Side-chain preferences of a minibinder against a Tsukamurella tetratricopeptide repeat protein

The binder covers a broad, mostly helical surface of a tetratricopeptide repeat group 5 domain-containing protein from Tsukamurella, where nonpolar and aromatic side chains lie among charged ones. All structures and binding effects described here are computed estimates that await experimental confirmation.

Target sequence: MTWEDDLEAAWAADLGDAELRARIDRIVSDPSVPAGVAAFERAGVEDSTGHPDRAVPGYRRALDAGLDDSRARQATIQLASSLRNLGEAADGLALLNGLATDRGDGLDGAIAVFRALCLADLQRPNEAIAMLIDSVAEGMTRYRRSAQAYADELRTR

Starting binder sequence: MSRLEKIKEELAELLKNFKKEGFPDDEEFKEIVEEAAKLFEELFRFMRRRNRERFDKSLFLEKILS

In silico complex, binder last:
């Protein structure tokens, strides 16, 4: 089994926080695991166990060490989420605004949701709602154009 | 309340405020909420790998549309 398979199994298992931490740490201590991935997975443990204060520097280390494109995008979203949890919604929003959309990797929805939540925290709810509408409009069948026009109007208020 | 439950409630509040902002057509609102629930389902799946919780899409929709 690869370390990727081991990581997938660890996250799928119903482990307590201490066991999850030990399992992930054991897997990513293998020298075949890239340093960026190891930092990303350790930050994920801090994030999932209620420690955004530890997750933020961990995700930054992962990004600095280098990640494949998919993991780098995921790390940025999780970093923004953790920053928001710490009351740093402006920093979270700036990170999310730097991410390209329409990459075909299924992350556009998560980007839109966390941008909207950051905007709401910053007392910019019309922009949050407008961005959610824009994100969902692509999937709409009957009212896409009307919803898009309304979102544009909300941004001028 | 878990992190994902808090995020769920925050999104529901934003969507309800959207209706309060005068979107005039109940069918348009319903379609927007249904598509937003799909985005949130994907977010829950993404976050679940790190939080190990499940999202009940039908209950979420009922809460907003009722």
């Amino acid at each position: 089994m690869t370390w990727e398979d081991d990581l997938e199994a660890a996250w799928a298992a119903d482990l307590g926080d201490a066991e999850l931490r030990a399992r992930i740490d054991r897997i990513v201590s293998d020298p075949s695991v890239p340093a960026g991935v190891a930092a990303f997975e350790r930050a994920g443990v801090e994030d999932s166990t209620g420690h955004p204060d530890r997750a933020v520097p961990g995700y930054r280390r992962a990004l600095d060490a280098g990640l494949d494109d998919s993991r780098a995008r995921q790390a940025t979203i999780q970093l923004a989420s953790s920053l928001r949890n710490l009351g740093e919604a402006a920093d979270g929003l700036a990170l999310l605004n730097g991410l390209a959309t329409d990459r075909g990797d299924g992350l556009d929805g998560a980007i839109a949701v966390f941008r909207a939540l950051c905007l709401a925290d910053l007392q910019r709810p019309n922009e949050a709602i407008a961005m959610l509408i824009d994100s969902v409009a692509e999937g709409m069948t009957r009212y896409r154009r009307s919803a898009q026009a309304y979102a544009d109007e909300l941004r001028t208020r | 309340m878990s992190r994902l439950e808090k995020i769920k409630e925050e999104l529901a509040e934003l969507l309800k405020n959207f209706k309060k902002e005068g979107f005039p057509d109940d069918e348009e609102f319903k379609e927007i909420v249904e598509e937003a629930a799909k985005l949130f389902e994907e977010l829950f799946r993404f976050m679940r790998r790190r939080n190990r919780e499940r999202f009940d899409k039908s209950l979420f929709l009922e809460k907003i549309l009722s």

The 66-residue binder meets the target through two helices and the loops that follow them. Mutations always refer to the binder. Each candidate is compared with the parent, the best design so far, which stays in place unless a replacement is stated.

(1) E35K and R50A alter Glu35, a second-helix residue against target Val136, Gly139 and Met140, and loop residue Arg50, which touches target Trp11 and pairs with Glu41. With both mutations, predicted binding falls steeply. No reliable complex emerges, and either the charge reversal or the lost salt bridge could be responsible.

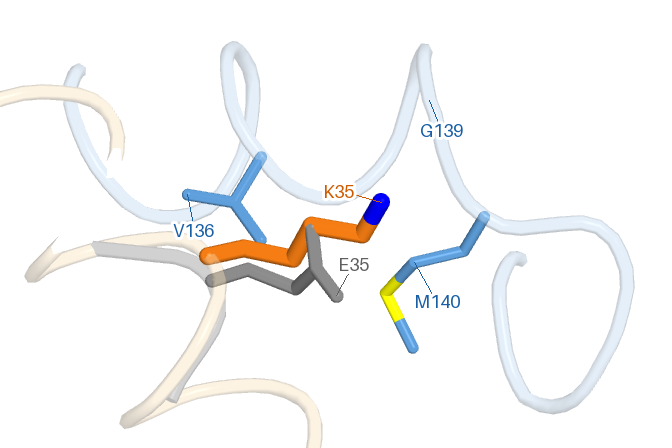
E35K beside target Val136, Gly139 and Met140, with the old side chain gray, the new one orange and target residues blue. These views use one predicted model apiece and draw its polar contacts as dashes; the discussion ignores those that don't recur across predictions.

(2) F18L replaces a first-helix ring resting on target Ile129, Ile133 and Tyr150. Relative to the parent, the predicted interaction is about as strong. Leucine keeps the same partners, suggesting that this patch does not require an aromatic ring.

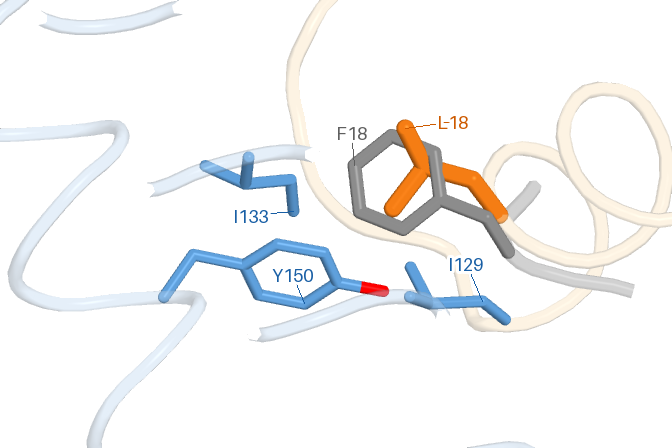
F18L with target Ile129, Ile133 and Tyr150.

(3) R49E reverses the charge of a loop arginine that only grazes target Trp11. According to the model, it likely diminishes binding greatly. The binder cannot be placed with confidence. So slight a contact does not explain this, although nearby target acids such as Glu8 may repel glutamate.

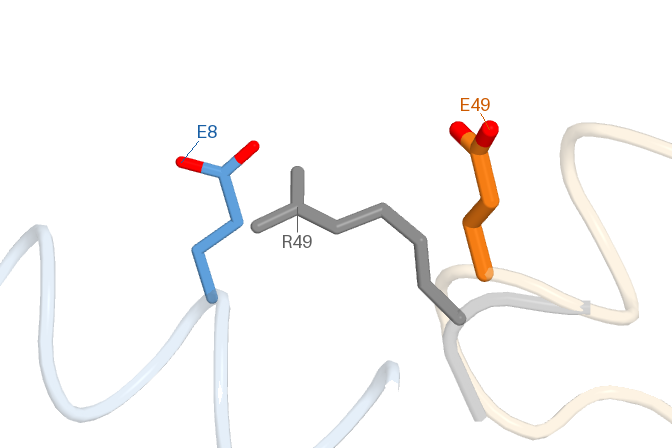
R49E near target Glu8.

(4) F46Y adds a hydroxyl to a second-helix ring lying against target Gln74, Ile77, Gln78 and Leu107. The change seems to hurt predicted binding badly. No dependable pose is found, perhaps because the site accommodates an added polar group poorly.

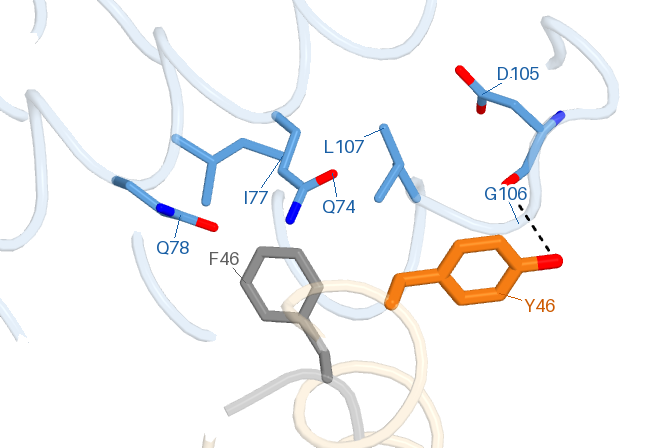
F46Y among target Gln74, Ile77, Gln78 and Leu107.

(5) E28Y and R50S replace second-helix Glu28, which touches target Tyr143 and hydrogen-bonds to Ser146, and Arg50, the partner of target Trp11 and Glu41. Engineered into the parent, they loosen predicted binding. Tyr28 spreads over target Tyr143, Ser146, Ala147 and Tyr150, and Ser50 hydrogen-bonds to target Gln78. However, binder Ile32 loses target Ala147, so the new ring may displace existing packing.

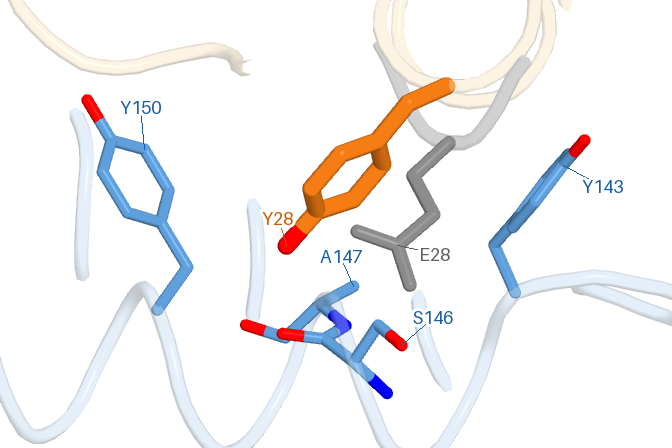
E28Y with target Tyr143, Ser146, Ala147 and Tyr150.

(6) E35K and R50M change the glutamate on target Val136, Gly139 and Met140 and the arginine at target Trp11 and Glu41. When both are made, modelled binding drops sharply, leaving no trustworthy pose. Suspicion falls on E35K, shared with the first candidate, although both candidates also lack Arg50.

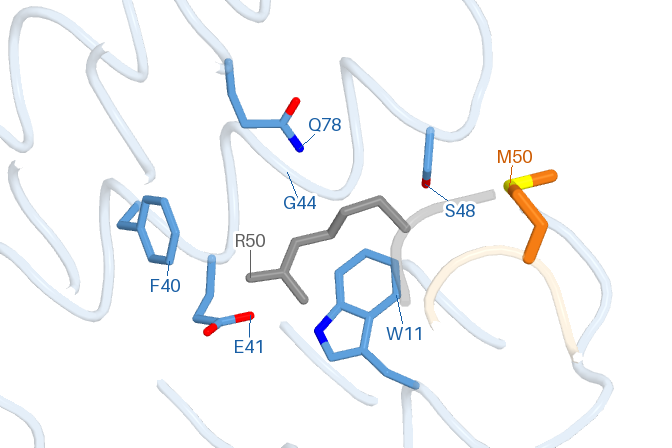
R50M overlaid on the parent's pose, near target Trp11, Glu41 and Gln78.

(7) F18T puts a small polar residue in place of the ring on target Ile129, Ile133 and Tyr150. The predicted interaction is weaker than the parent's. Thr18 hydrogen-bonds to target Tyr150 and reaches Leu154 and Arg157, but leaves both isoleucines. Since leucine is tolerated, nonpolar bulk appears to be what counts.

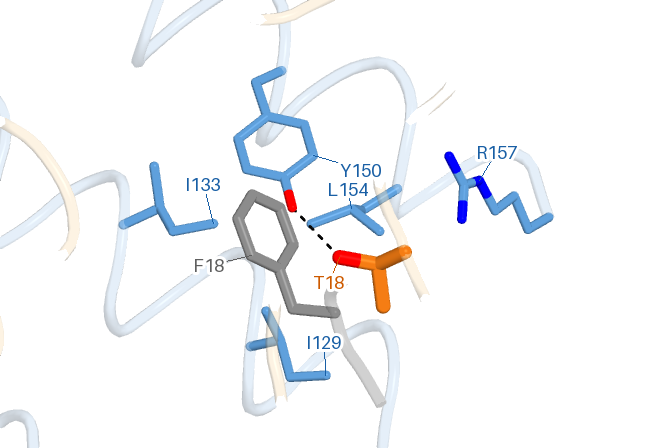
F18T with target Ile129, Ile133, Tyr150, Leu154 and Arg157.

(8) E31K and L39V both lie in the second helix. Glu31 touches target Met140 and Tyr143 and hydrogen-bonds along Thr141 to Tyr143, while Leu39 covers target Gly109, Ser135 and Val136. The model indicates that the pair likely diminishes binding. The pose shifts, Lys31 finds no stable partner and Val39 retains only target Val136. Lost hydrogen bonds and shorter reach may both contribute.

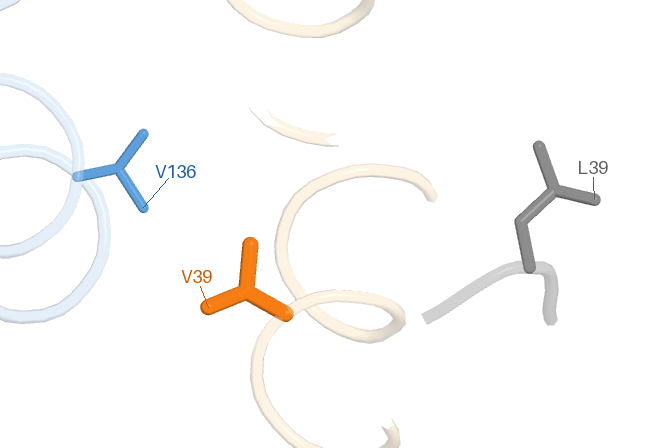
L39V beside target Val136, with the parent overlaid on the new pose.

(9) F23L and M47L alter two loop residues, Phe23 on target Tyr150 and Met47 on target Phe114. Together they seem to help predicted binding greatly, and this candidate becomes the parent. Leu23 contacts target Tyr150, Glu153 and Leu154, its backbone hydrogen-bonding to Tyr150, while Leu47 keeps target Phe114. Binder Leu14 and Leu15 also reach target Leu132, suggesting better seating of the first helix, though neither mutation can be credited alone.

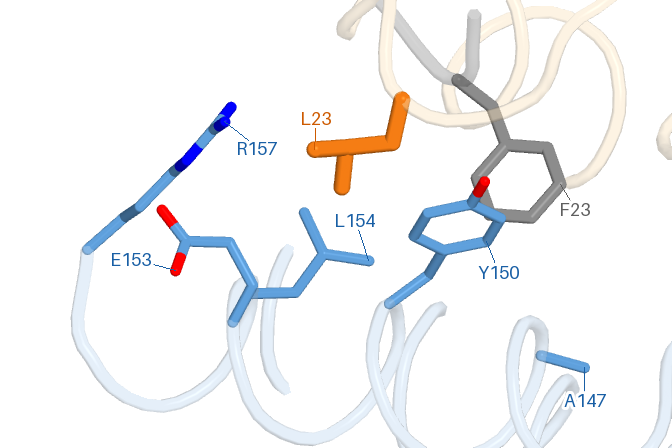
F23L with target Tyr150, Glu153 and Leu154.

(10) L23W and P24Y introduce large rings where Leu23 meets target Tyr150, Glu153 and Leu154, and Pro24 meets Tyr150. Built into the parent, they loosen modelled binding. Both keep their packing partners and Trp23 adds target Arg157, but the backbone hydrogen bond disappears and binder Ala36 leaves target Val136. Extra bulk or the loss of proline's rigidity may distort the loop.

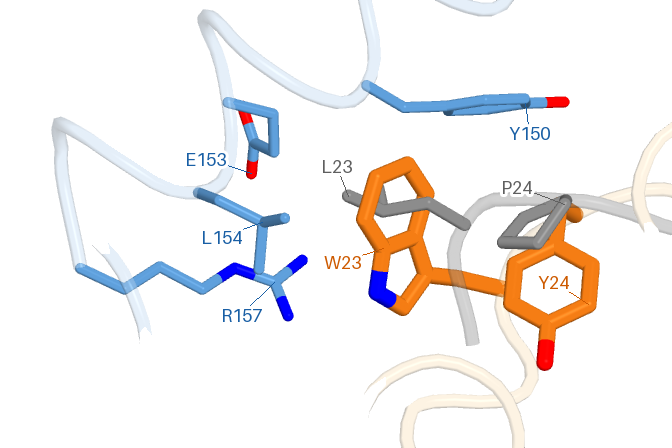
L23W and P24Y with target Tyr150, Glu153, Leu154 and Arg157.

(11) E21M and R50M remove two charges. First-helix Glu21 touches target Leu154 and pairs with Arg157, while Arg50 now engages target Trp11, Phe40, Glu41 and Ser48. With these mutations, predicted binding rises, and both are carried forward. Met21 lies across target Ile129 and Leu154, Met50 moves to target Gln78, and binder Arg52 takes up target Trp11. Nonpolar packing may outweigh the two lost salt bridges. Arg50 is thus dispensable here, strengthening the case against E35K.

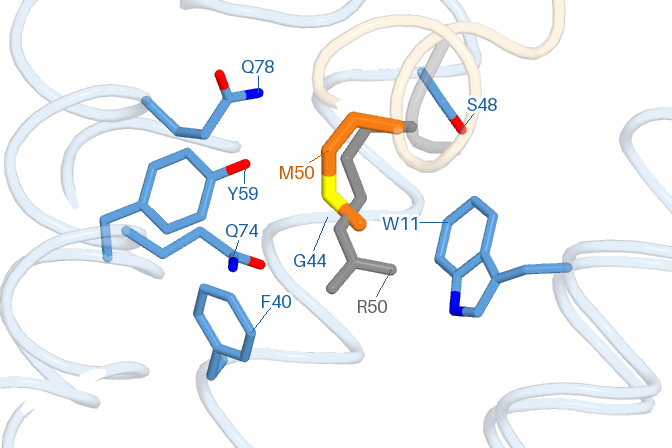
R50M near target Trp11, Phe40, Ser48 and Gln78.

(12) E28L and R52W replace Glu28, which touches target Tyr143 and hydrogen-bonds to Tyr150, and loop residue Arg52, which touches target Trp11 and Leu20, bonds to the Leu15 backbone and pairs with Asp17. The predicted interaction becomes much weaker than the parent's. Leu28 rests on target Tyr143, Ser146 and Ala147, but Trp52 holds no lasting contact. The loss of polar anchors at both sites is a plausible cause.

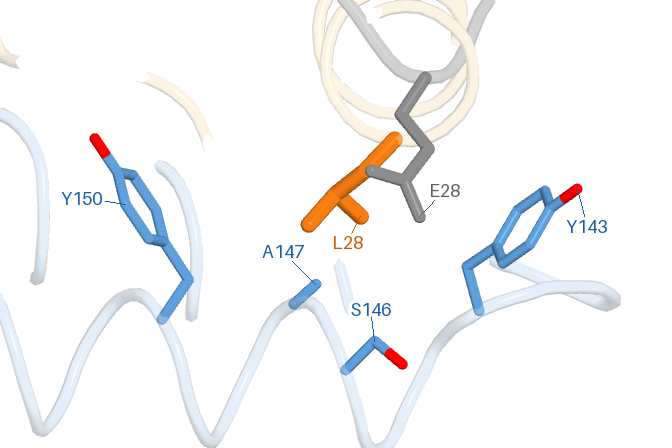
E28L with target Tyr143, Ser146, Ala147 and Tyr150.

(13) R3I removes the first-helix arginine that forms a salt bridge with target Asp47. By the model's estimate, it likely diminishes binding severely. No credible pose remains, which suggests that this charge pair secures the start of the helix in a way isoleucine cannot.

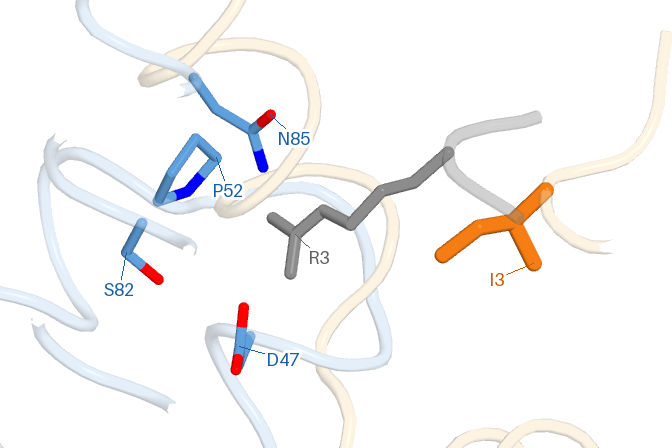
R3I overlaid on the parent's pose, near target Asp47, Pro52 and Asn85.

(14) E10R and L11F alter first-helix neighbors. Glu10 pairs with target Arg84 while lying near the like-charged Asp121, and Leu11 sits on target Val113 and Leu117. The combination seems to hurt predicted binding heavily, and the binder has no well-defined placement. Arg10 could be repelled by target Arg84, or Phe11 could crowd its site.

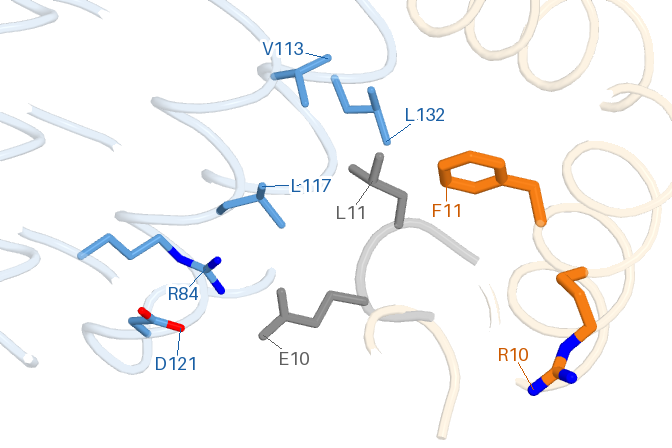
E10R and L11F overlaid on the parent's pose, with target Arg84, Val113, Leu117 and Asp121.

(15) I7L moves the branch point of a first-helix side chain resting on target Phe114 and Leu117. Introduced into the parent, it tightens predicted binding and is retained. Leu7 only brushes target Arg84, Phe114 and Leu117, while binder Arg48 gains a salt bridge to target Glu8. Local contacts do not explain the gain, though leucine's greater helix propensity may contribute.

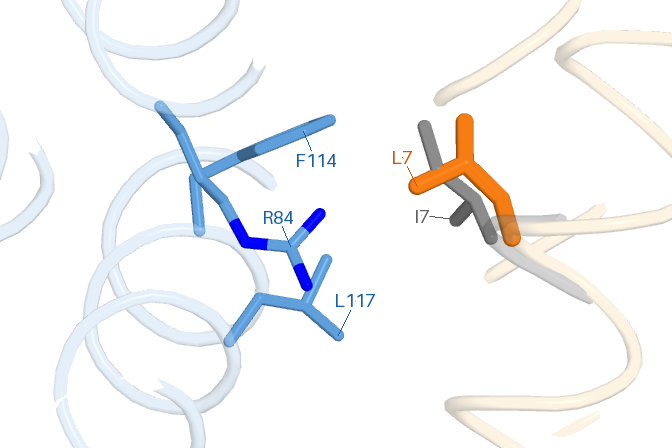
I7L with target Arg84, Phe114 and Leu117.

(16) R49K keeps the charge of Arg49, which now lies against target Trp11, Phe40 and Gly44, pairs with Glu41 and shares a backbone hydrogen bond with Ser48. With lysine here, modelled binding goes down. Lys49 retains only target Trp11 and Glu41, and binder Arg48 loses its salt bridge. Taken with R49E, this suggests that both the charge and the flat guanidinium group matter.

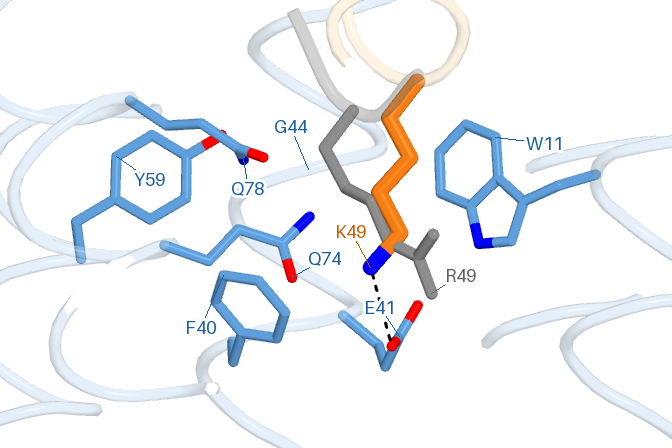
R49K with target Trp11, Phe40, Glu41 and Gly44.

(17) P24A and A36I change the loop proline on target Tyr150 and a second-helix alanine on target Val136. Relative to the parent, the predicted interaction is weaker. Ala24 keeps its partner and Ile36 adds target Leu132 and Ile133, but binder Leu14 and Leu15 lose Leu132. The isoleucine may wedge the first helix away, or the loop may miss its proline.

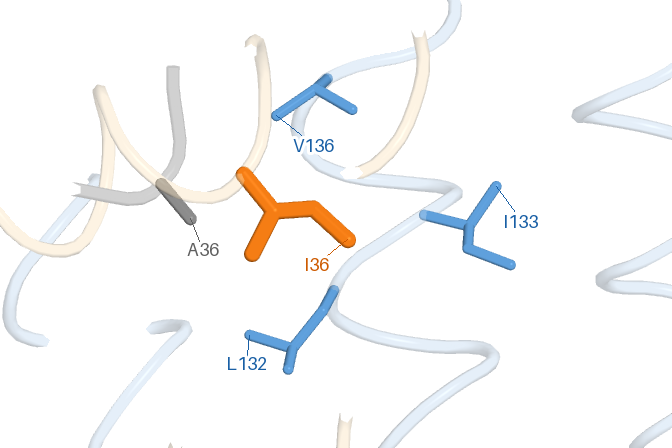
A36I with target Leu132, Ile133 and Val136.

(18) F46E places a charge where Phe46 now only skims target Gln74 and Asp105. The model suggests that it greatly diminishes binding. Glu46 makes glancing contacts with target Gly106, Leu107 and Ala110, which do not account for the size of the loss. As with tyrosine, added polarity may be unwelcome, here compounded by target Asp105 nearby.

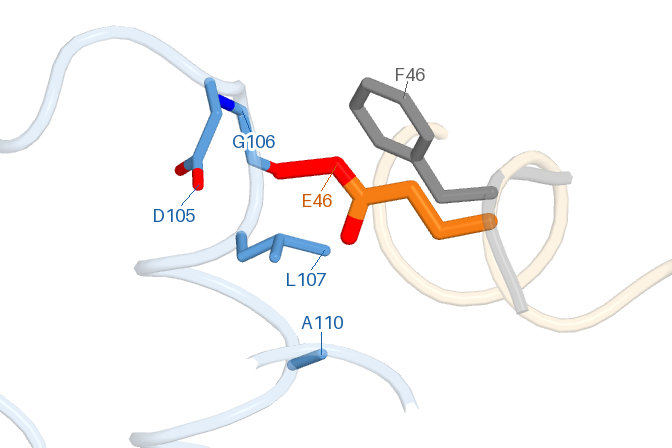
F46E with target Asp105, Gly106, Leu107 and Ala110.

(19) N17R and P24A replace first-helix Asn17, in light contact with target Ile129, and Pro24 on target Tyr150. The changes seem to hurt predicted binding. Arg17 reaches target Pro125 and Ile129, and Ala24 keeps Tyr150, while binder Arg49 and Arg52 each lose a contact. Every candidate lacking Pro24 fares worse, hinting that its rigidity matters, although it is never changed alone.

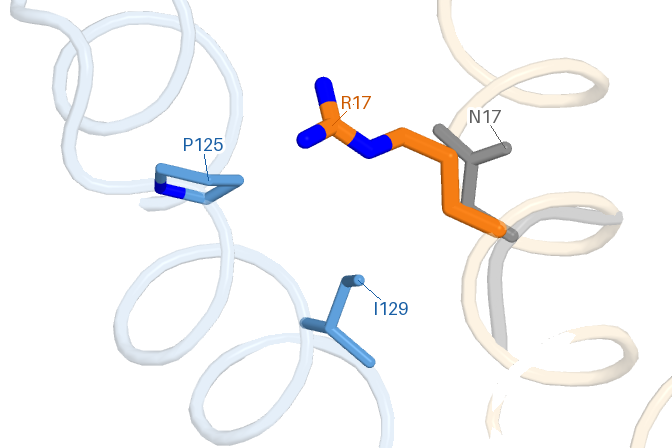
N17R with target Pro125 and Ile129.

The best design is candidate 15, carrying I7L, E21M, F23L, M47L and R50M. Its interface is modelled with confidence, and it is predicted to bind far better than the starting design.

Final binder sequence: MSRLEKLKEELAELLKNFKKMGLPDDEEFKEIVEEAAKLFEELFRFLRRMNRERFDKSLFLEKILS

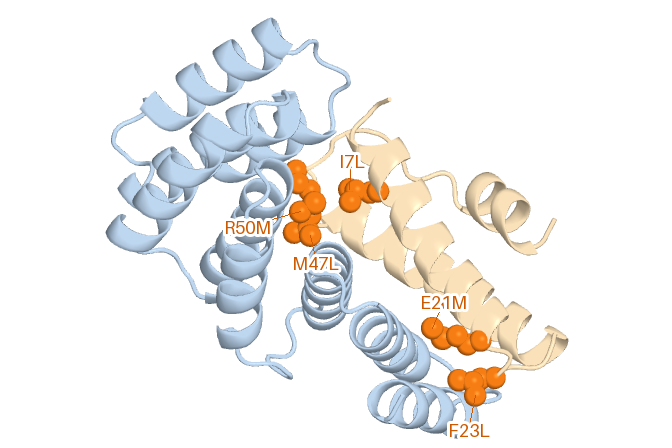
The final complex, with the target pale blue, the binder pale orange and side chains that differ from the start as orange spheres.

The predictions favor a nonpolar core bordered by specific charges. Binder Leu11, Leu14, Leu15, Leu39, Phe40 and Leu43 cover the target's surface around Val113, Leu117 and Leu132. Position 18 suits phenylalanine or leucine against target Ile129, Ile133 and Tyr150, position 7 prefers leucine to isoleucine, and position 46 prefers phenylalanine to tyrosine or glutamate. Flexible or medium-sized nonpolar residues at 21, 23, 47 and 50 are favored, on evidence from paired mutations.

At the margins, the clearest preferences are for binder Arg3 opposite target Asp47 and binder Arg49 at target Trp11 and Glu41. Less directly, the predictions support keeping binder Arg52 for target Asp17, Glu10 for target Arg84, and Glu28, Glu31 and Glu35 along the target's surface from Val136 to Tyr150. They argue against reversing these charges, replacing Pro24, or adding bulk at 11, 23 and 36 merely to touch more of the target.